Client: Which surface of the target, a DUF7674 domain-containing protein from Candidatus Methanoperedens nitroreducens, does this nanobody cover?

Target: MIYCEIVNILLGRFPHYLASSEIEHCDFDLPHVVYANFGRYFNRIVSEANNPISNPEIVEICKFLDEMAVSEDKNVVDLLGAGFFEAVISDKKPTVEKSLKTLNALLHEDAKRVLKQVAE

Starting nanobody: QVQLVESGGGLVQAGGSLRLSCAASGIISRIAAMGWYRQAPGKERELVAGILIGNGKTYYADSVKGRFTISRDNAKNTVYLQMNSLKPEDTAVYYCAAITDTPPAEVYWGQGTQVTVSS

Predicted starting complex, target first:
Amino acid sequence: MIYCEIVNILLGRFPHYLASSEIEHCDFDLPHVVYANFGRYFNRIVSEANNPISNPEIVEICKFLDEMAVSEDKNVVDLLGAGFFEAVISDKKPTVEKSLKTLNALLHEDAKRVLKQVAE
Amino acid sequence: QVQLVESGGGLVQAGGSLRLSCAASGIISRIAAMGWYRQAPGKERELVAGILIGNGKTYYADSVKGRFTISRDNAKNTVYLQMNSLKPEDTAVYYCAAITDTPPAEVYWGQGTQVTVSS
Repeated sequence: MIYCEIVNILLGRFPHYLASSEIEHCDFDLPHVVYANFGRYFNRIVSEANNPISNPEIVEICKFLDEMAVSEDKNVVDLLGAGFFEAVISDKKPTVEKSLKTLNALLHEDAKRVLKQVAE
Repeated sequence: QVQLVESGGGLVQAGGSLRLSCAASGIISRIAAMGWYRQAPGKERELVAGILIGNGKTYYADSVKGRFTISRDNAKNTVYLQMNSLKPEDTAVYYCAAITDTPPAEVYWGQGTQVTVSS
């Protein structure tokens, strides 16, 4: 996956995000804004789930984050950290704790490394 | 609980135009977005254009900007895709999608309509 395609890839794989309140005011030409709001979307669906690690959409999102983490395009890896993960950790403390627990359970090591760098 | 009926596909020469229609029926009050996706053989499905029902905001893939226009008829619960300046790389099965917000969030797909652009 490459940076110039990353918004299209995201919206193609996660149609529920396209219908969400979080995307409603995004500028689709600004990947950082789209991915920051995807982080807010992630926090909301995790907070609403009784068992996030068995939620199919949450599992698929984490697989997608793992794909971003191993991209040869450094701008994709930067977007994962500075866009998505930054937004995830910029929420209320109980929400952030639940999302971090979920991410640590589901992510592979490359994506966890990016997450750890942002959370420090 | 939502049915989507697509029409308007076909065979067209490069540089030509087609207009796709997607009529939604059933329990449509929870639809928050509608869109057109396409899938060519051996490729992943991609979002071509989308429209948010609440504010009318539109999305276009870079490959179709300036050539394709998504629109909605408020009275008929119908979404259109006007496809101009068609290219062979636009050849695909085009799927209408309707996405509900809650509960439960669901994606409803049409049957697909073939668009074939010959050089």

Consultant: It covers a helical stretch near the N-terminus and the loop that follows. All structures and outcomes here are computed, not measured. Numbering is sequential along each chain, and every swap is in the nanobody.

Client: What happens with alanine 32 to valine and isoleucine 99 to tryptophan?

Consultant: That is a large predicted loss. Ala32 originally rests on target Ala19, and Ile99 on target Pro15, His16 and Ala19. With both enlarged, no reliable binding pose emerges, possibly through crowding.

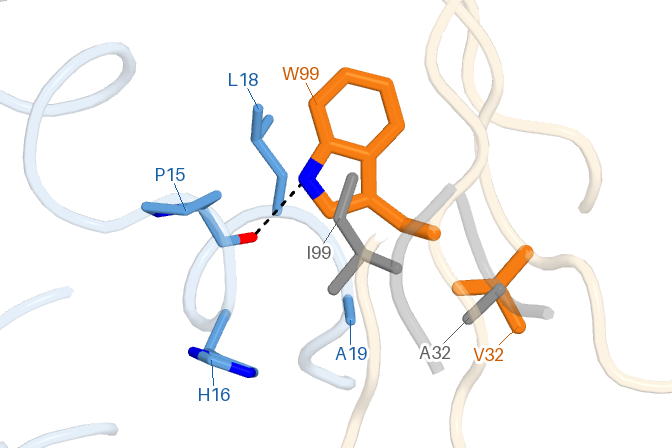
Isoleucine 99 to tryptophan and alanine 32 to valine near target Pro15, His16 and Ala19, with old side chains gray, new ones orange and target residues blue. Here and below, any dashes link polar atoms that lie close in one sampled model; the text counts only contacts that most of the models share.

Client: And arginine 30 to serine with proline 103 to tyrosine?

Consultant: The pair is predicted to be neutral. Position 30 makes no lasting contact either way. Tyr103 reaches target Glu48, while Ile99 loses target His16.

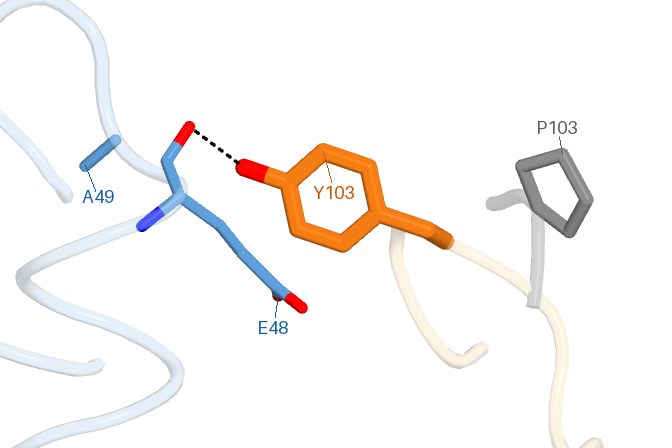
Proline 103 to tyrosine near target Glu48 and Ala49.

Client: Asparagine 55 to histidine with valine 107 to tyrosine?

Consultant: It ranks far lower. In the starting design, Asn55 hydrogen-bonds to the backbone of target Glu24, and Val107 lies against target Pro15 and His16. The variant has no dependable pose.

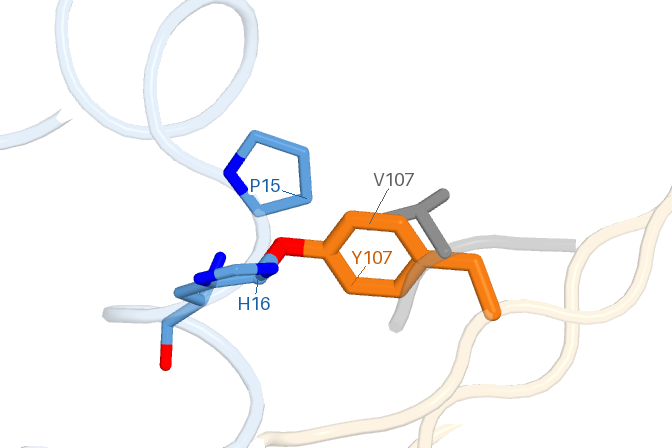
Valine 107 to tyrosine near target Pro15 and His16.

Client: What about asparagine 55 to tryptophan, again with valine 107 to tyrosine?

Consultant: This also scores far below the start, with its placement uncertain. The shared tyrosine may be too bulky beside target His16, but it is never tested alone.

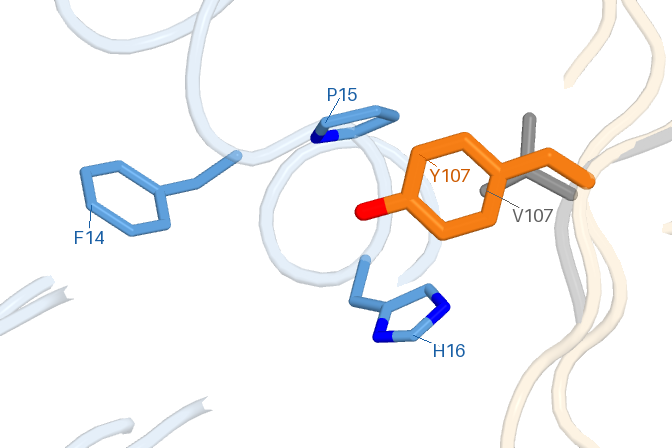
Valine 107 to tyrosine near target Phe14, Pro15 and His16.

Client: Asparagine 55 to lysine and tyrosine 59 to valine?

Consultant: They are predicted to be strongly deleterious. Lys55 only grazes target Glu24, losing the backbone hydrogen bond. Val59 still meets target Leu11 and Phe28 but has no hydroxyl to bond with target Asn8 as tyrosine does.

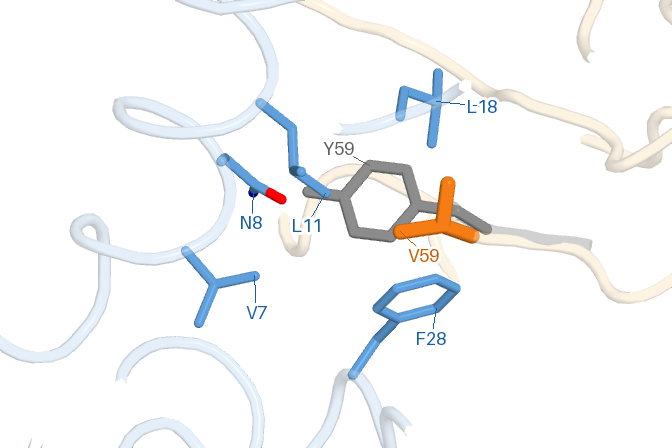
Tyrosine 59 to valine near target Asn8, Leu11 and Phe28.

Client: How does alanine 33 to tyrosine fare with asparagine 55 to histidine?

Consultant: It ranks worse. Ala33 touches target Leu18 and Ala19, whereas Tyr33 keeps only Leu18, and Leu52 loses that leucine. His55 leans on target Glu24 without the hydrogen bond. A pose survives with His55, hinting that Tyr107 contributes to the earlier trouble.

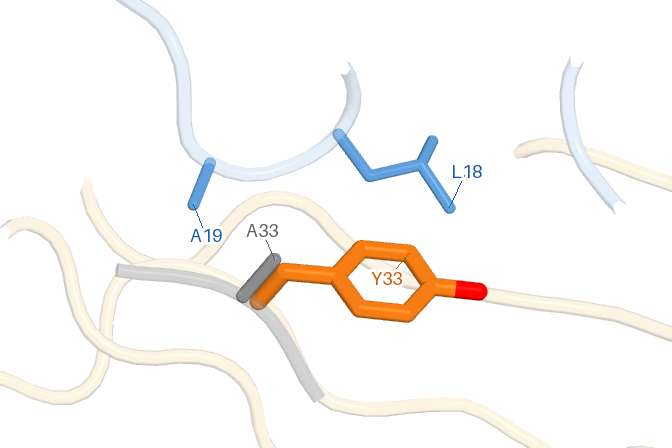
Alanine 33 to tyrosine near target Leu18 and Ala19.

Client: Leucine 52 to isoleucine with alanine 105 to proline?

Consultant: A predicted gain, and this becomes the working design. The contacts don't explain it: Ile52 keeps target Glu24 but loses Leu18, and Pro105 retains alanine's packing and backbone hydrogen bond with target His16. Proline may steady CDR3 by restricting its backbone.

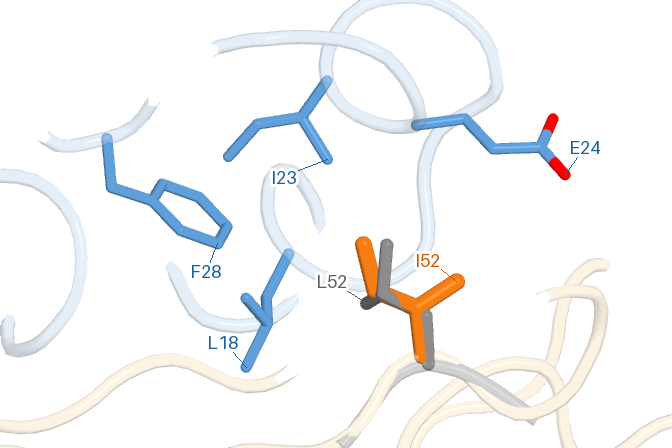
Leucine 52 to isoleucine near target Leu18, Ile23, Glu24 and Phe28.

Client: Lysine 57 to phenylalanine and valine 107 to serine?

Consultant: That scores below the working design. Lys57 bonds to the backbone of target Cys26 and lies along Phe28, while Phe57, with no side-chain donor, holds neither. Ser107 loses target Pro15 and hardly reaches His16, and Pro105's hydrogen bond disappears.

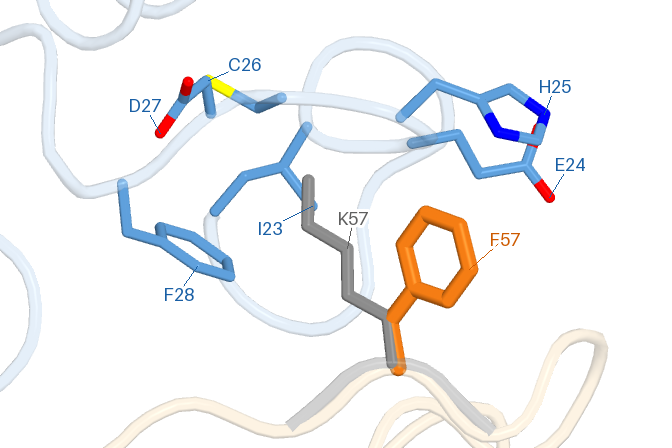
Lysine 57 to phenylalanine near target Cys26 and Phe28.

Client: Alanine 32 to glycine with lysine 57 to arginine?

Consultant: The ranking is essentially unchanged, so neither swap is kept. Gly32 gives up most contact with target Ala19. Arg57 trades packing on target Phe28 for an added backbone hydrogen bond to Glu24.

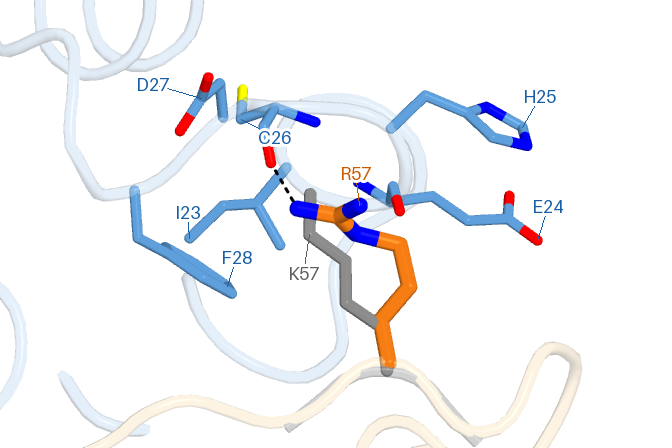
Lysine 57 to arginine near target Glu24, Cys26 and Phe28.

Client: And alanine 32 to glycine with lysine 57 to asparagine?

Consultant: This ranks higher, and both swaps join the working design. Asn57 bonds to the backbones of target Glu24 and Cys26, while Ile52 gains target Ile23 and Asn55 bonds to target His25. Only position 57 differs from the previous design, so asparagine is favored over arginine, perhaps because a shorter chain makes those bonds with less flexibility to lose.

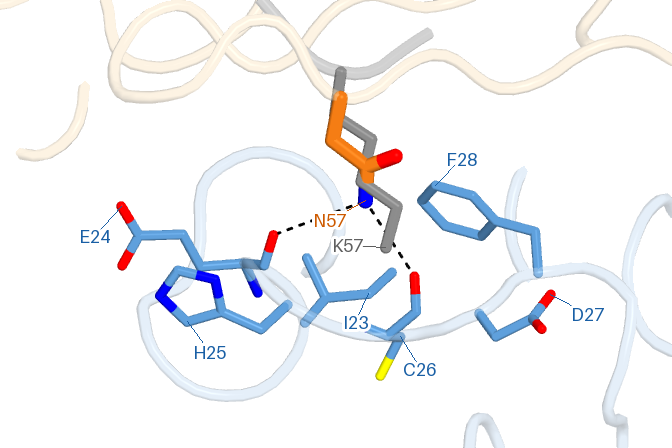
Lysine 57 to asparagine near target Ile23, Glu24, His25 and Cys26.

Client: Asparagine 57 to tryptophan with tyrosine 59 to leucine?

Consultant: The predicted loss is large, and no trustworthy pose remains. The swaps remove both the amide that bonds to the target's backbone and the hydroxyl that bonds to its Asn8, so either could be responsible.

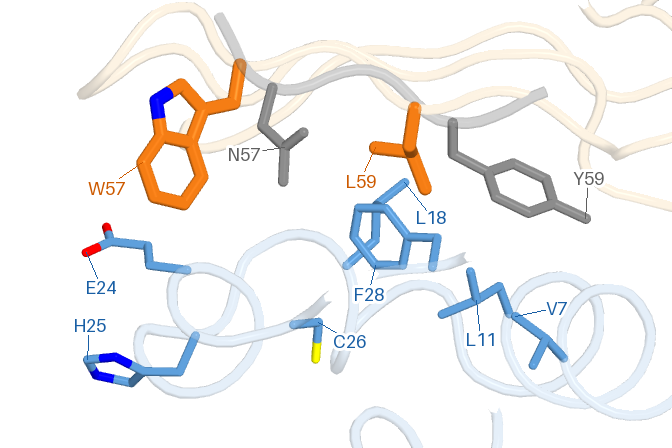
Tyrosine 59 to leucine and asparagine 57 to tryptophan near target Leu11, Glu24, Cys26 and Phe28.

Client: Threonine 58 to leucine and valine 107 to threonine?

Consultant: They are predicted to be beneficial and are carried forward. Threonine is about valine's size, but its hydroxyl bonds to target His16 where valine only packs. Position 58 just brushes target Phe28 either way. Ile52 shifts from target Glu24 onto Leu18 and Phe28, a better match for a hydrophobic side chain, though Asn55 and Asn57 each lose a hydrogen bond. The credit can't be divided.

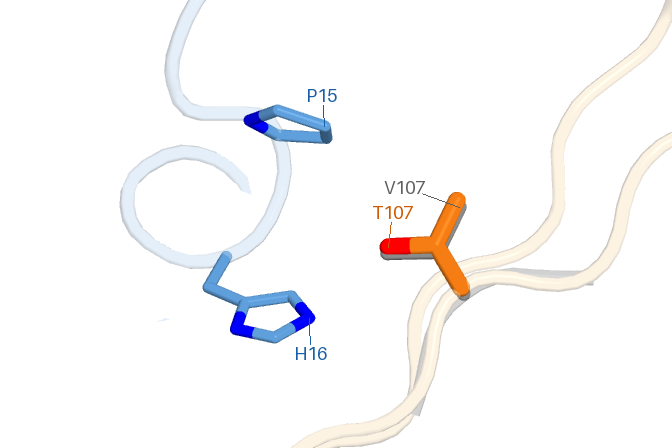
Valine 107 to threonine near target Pro15 and His16.

Client: Alanine 33 to valine with threonine 107 to serine?

Consultant: It ranks lower. Val33 keeps target Leu18 and Ala19, and Ser107 still bonds to target His16. However, Ile52 loses target Leu18, Ile23 and Phe28, and the nanobody's Asp62 approaches the like-charged target Asp29. The extra bulk at 33 may shift the fit.

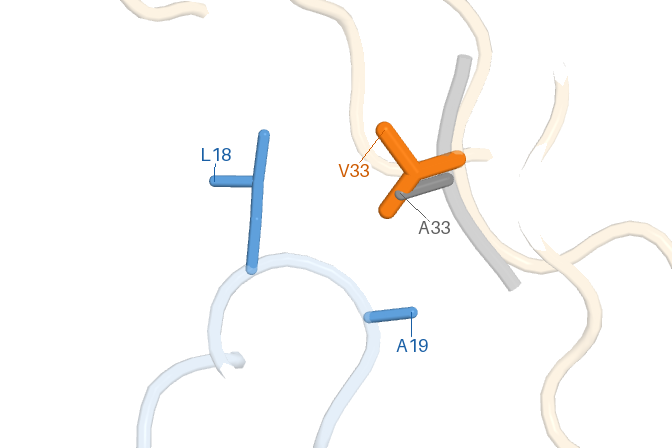
Alanine 33 to valine near target Leu18 and Ala19.

Client: Asparagine 57 to threonine and tyrosine 59 to lysine?

Consultant: That ranks far worse. Position 57 has only faint contacts before and after. Lys59 keeps target Phe28 and bonds to the Cys26 backbone, but abandons Asn8 and Leu11. Leu47 also loses its backbone bond to target Asn8, suggesting this edge of the interface loosens.

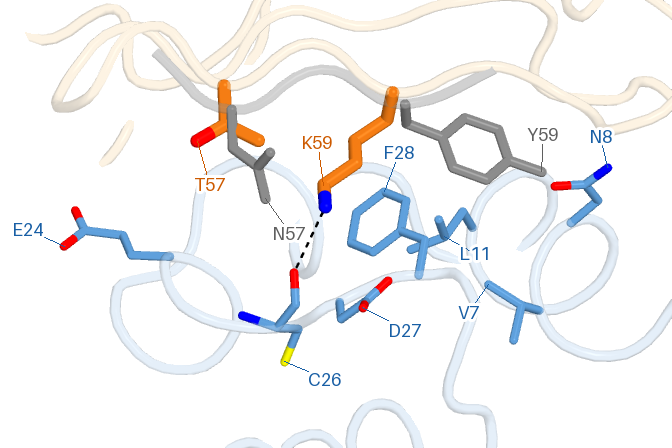
Tyrosine 59 to lysine and asparagine 57 to threonine near target Asn8, Leu11, Cys26 and Phe28.

Client: Aspartate 101 to asparagine with proline 103 to threonine?

Consultant: They are predicted to be neutral. Position 101 skims target Ala19 either way, and Thr103 adds only a faint touch on target Glu48. Both appear peripheral.

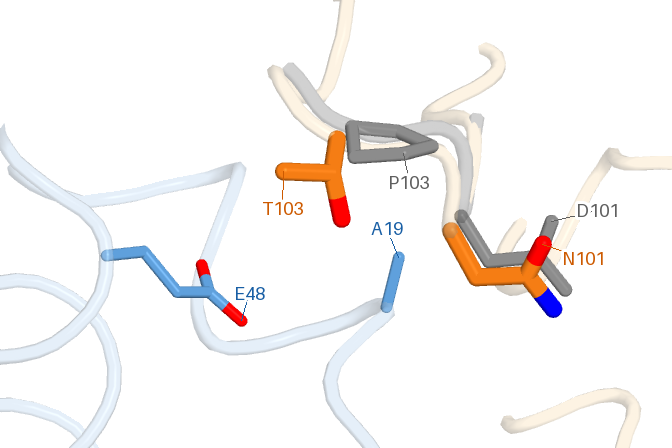
Aspartate 101 to asparagine and proline 103 to threonine near target Ala19 and Glu48.

Client: What about leucine 58 to threonine and proline 105 to alanine?

Consultant: Restoring those starting residues is a predicted loss. Their own contacts stay the same, but Ile52 slips off target Leu18 and Phe28, so one or both may help indirectly by shaping the loops.

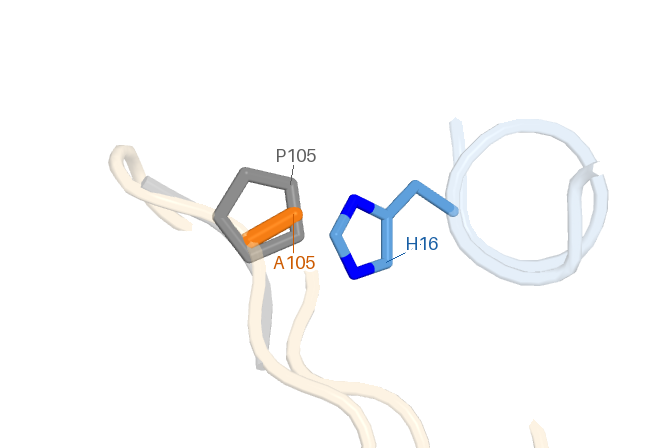
Proline 105 to alanine near target His16.

Client: Glycine 32 to valine with proline 105 to serine?

Consultant: It scores far below the working design. Val32 gains packing on target Ala19, and Ser105 keeps proline's contacts with target His16. Yet Ala33 and Ile52 lose target Leu18, and Ile52 loses target Ile23. Valine may wedge the surfaces apart, or serine may loosen CDR3.

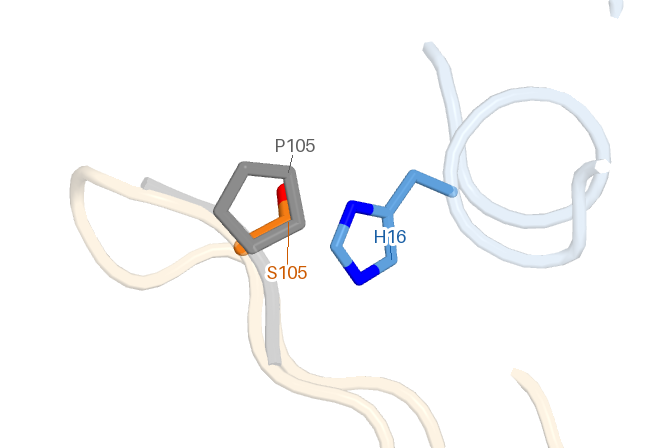
Proline 105 to serine near target His16.

Client: Tyrosine 59 to valine with aspartate 101 to glutamate?

Consultant: The pair is predicted to be strongly deleterious. Glu101 stays marginal beside target Ala19. Val59 keeps only target Phe28, losing Asn8 and Leu11, and Leu47's bond to Asn8 goes too. Losing the tyrosine is the likelier cause.

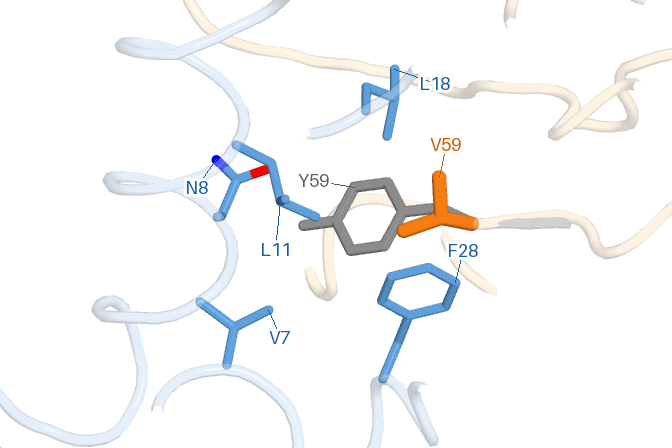
Tyrosine 59 to valine near target Asn8, Leu11 and Phe28.

Client: Which design comes out best?

Consultant: The working design with Gly32, Ile52, Asn57, Leu58, Pro105 and Thr107. It ranks far better than the start, and its interface is confidently predicted.

Final nanobody: QVQLVESGGGLVQAGGSLRLSCAASGIISRIGAMGWYRQAPGKERELVAGIIIGNGNLYYADSVKGRFTISRDNAKNTVYLQMNSLKPEDTAVYYCAAITDTPPPETYWGQGTQVTVSS

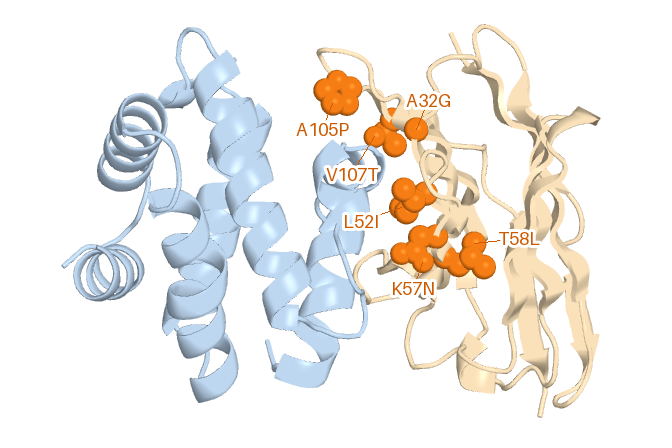
The final complex, with the target pale blue, the nanobody pale orange and side chains that differ from the start as orange spheres.

Client: So what does this target want from a binder?

Consultant: The predictions favor hydrophobic packing bordered by hydrogen bonds. Tyr59 covers target Leu11 and Phe28 and bonds to Asn8, supported by Leu47. Ile52 meets target Leu18, Ile23 and Phe28, and Ile99 covers target Pro15, His16 and Ala19. Pro105 and the small, polar Thr107 hold target His16. Asparagines at 55 and 57 suit the target's exposed backbone around Glu24 and Cys26, although Asn57's contacts end up faint. Glu44 and Lys65 form salt bridges with target Arg13 and Asp29.

The predictions also favor keeping positions 32 and 33 small, retaining Tyr59 and Asn55, and avoiding aromatics at 57, 99 and 107. Because the swaps come in pairs, most of these individual preferences remain inferences.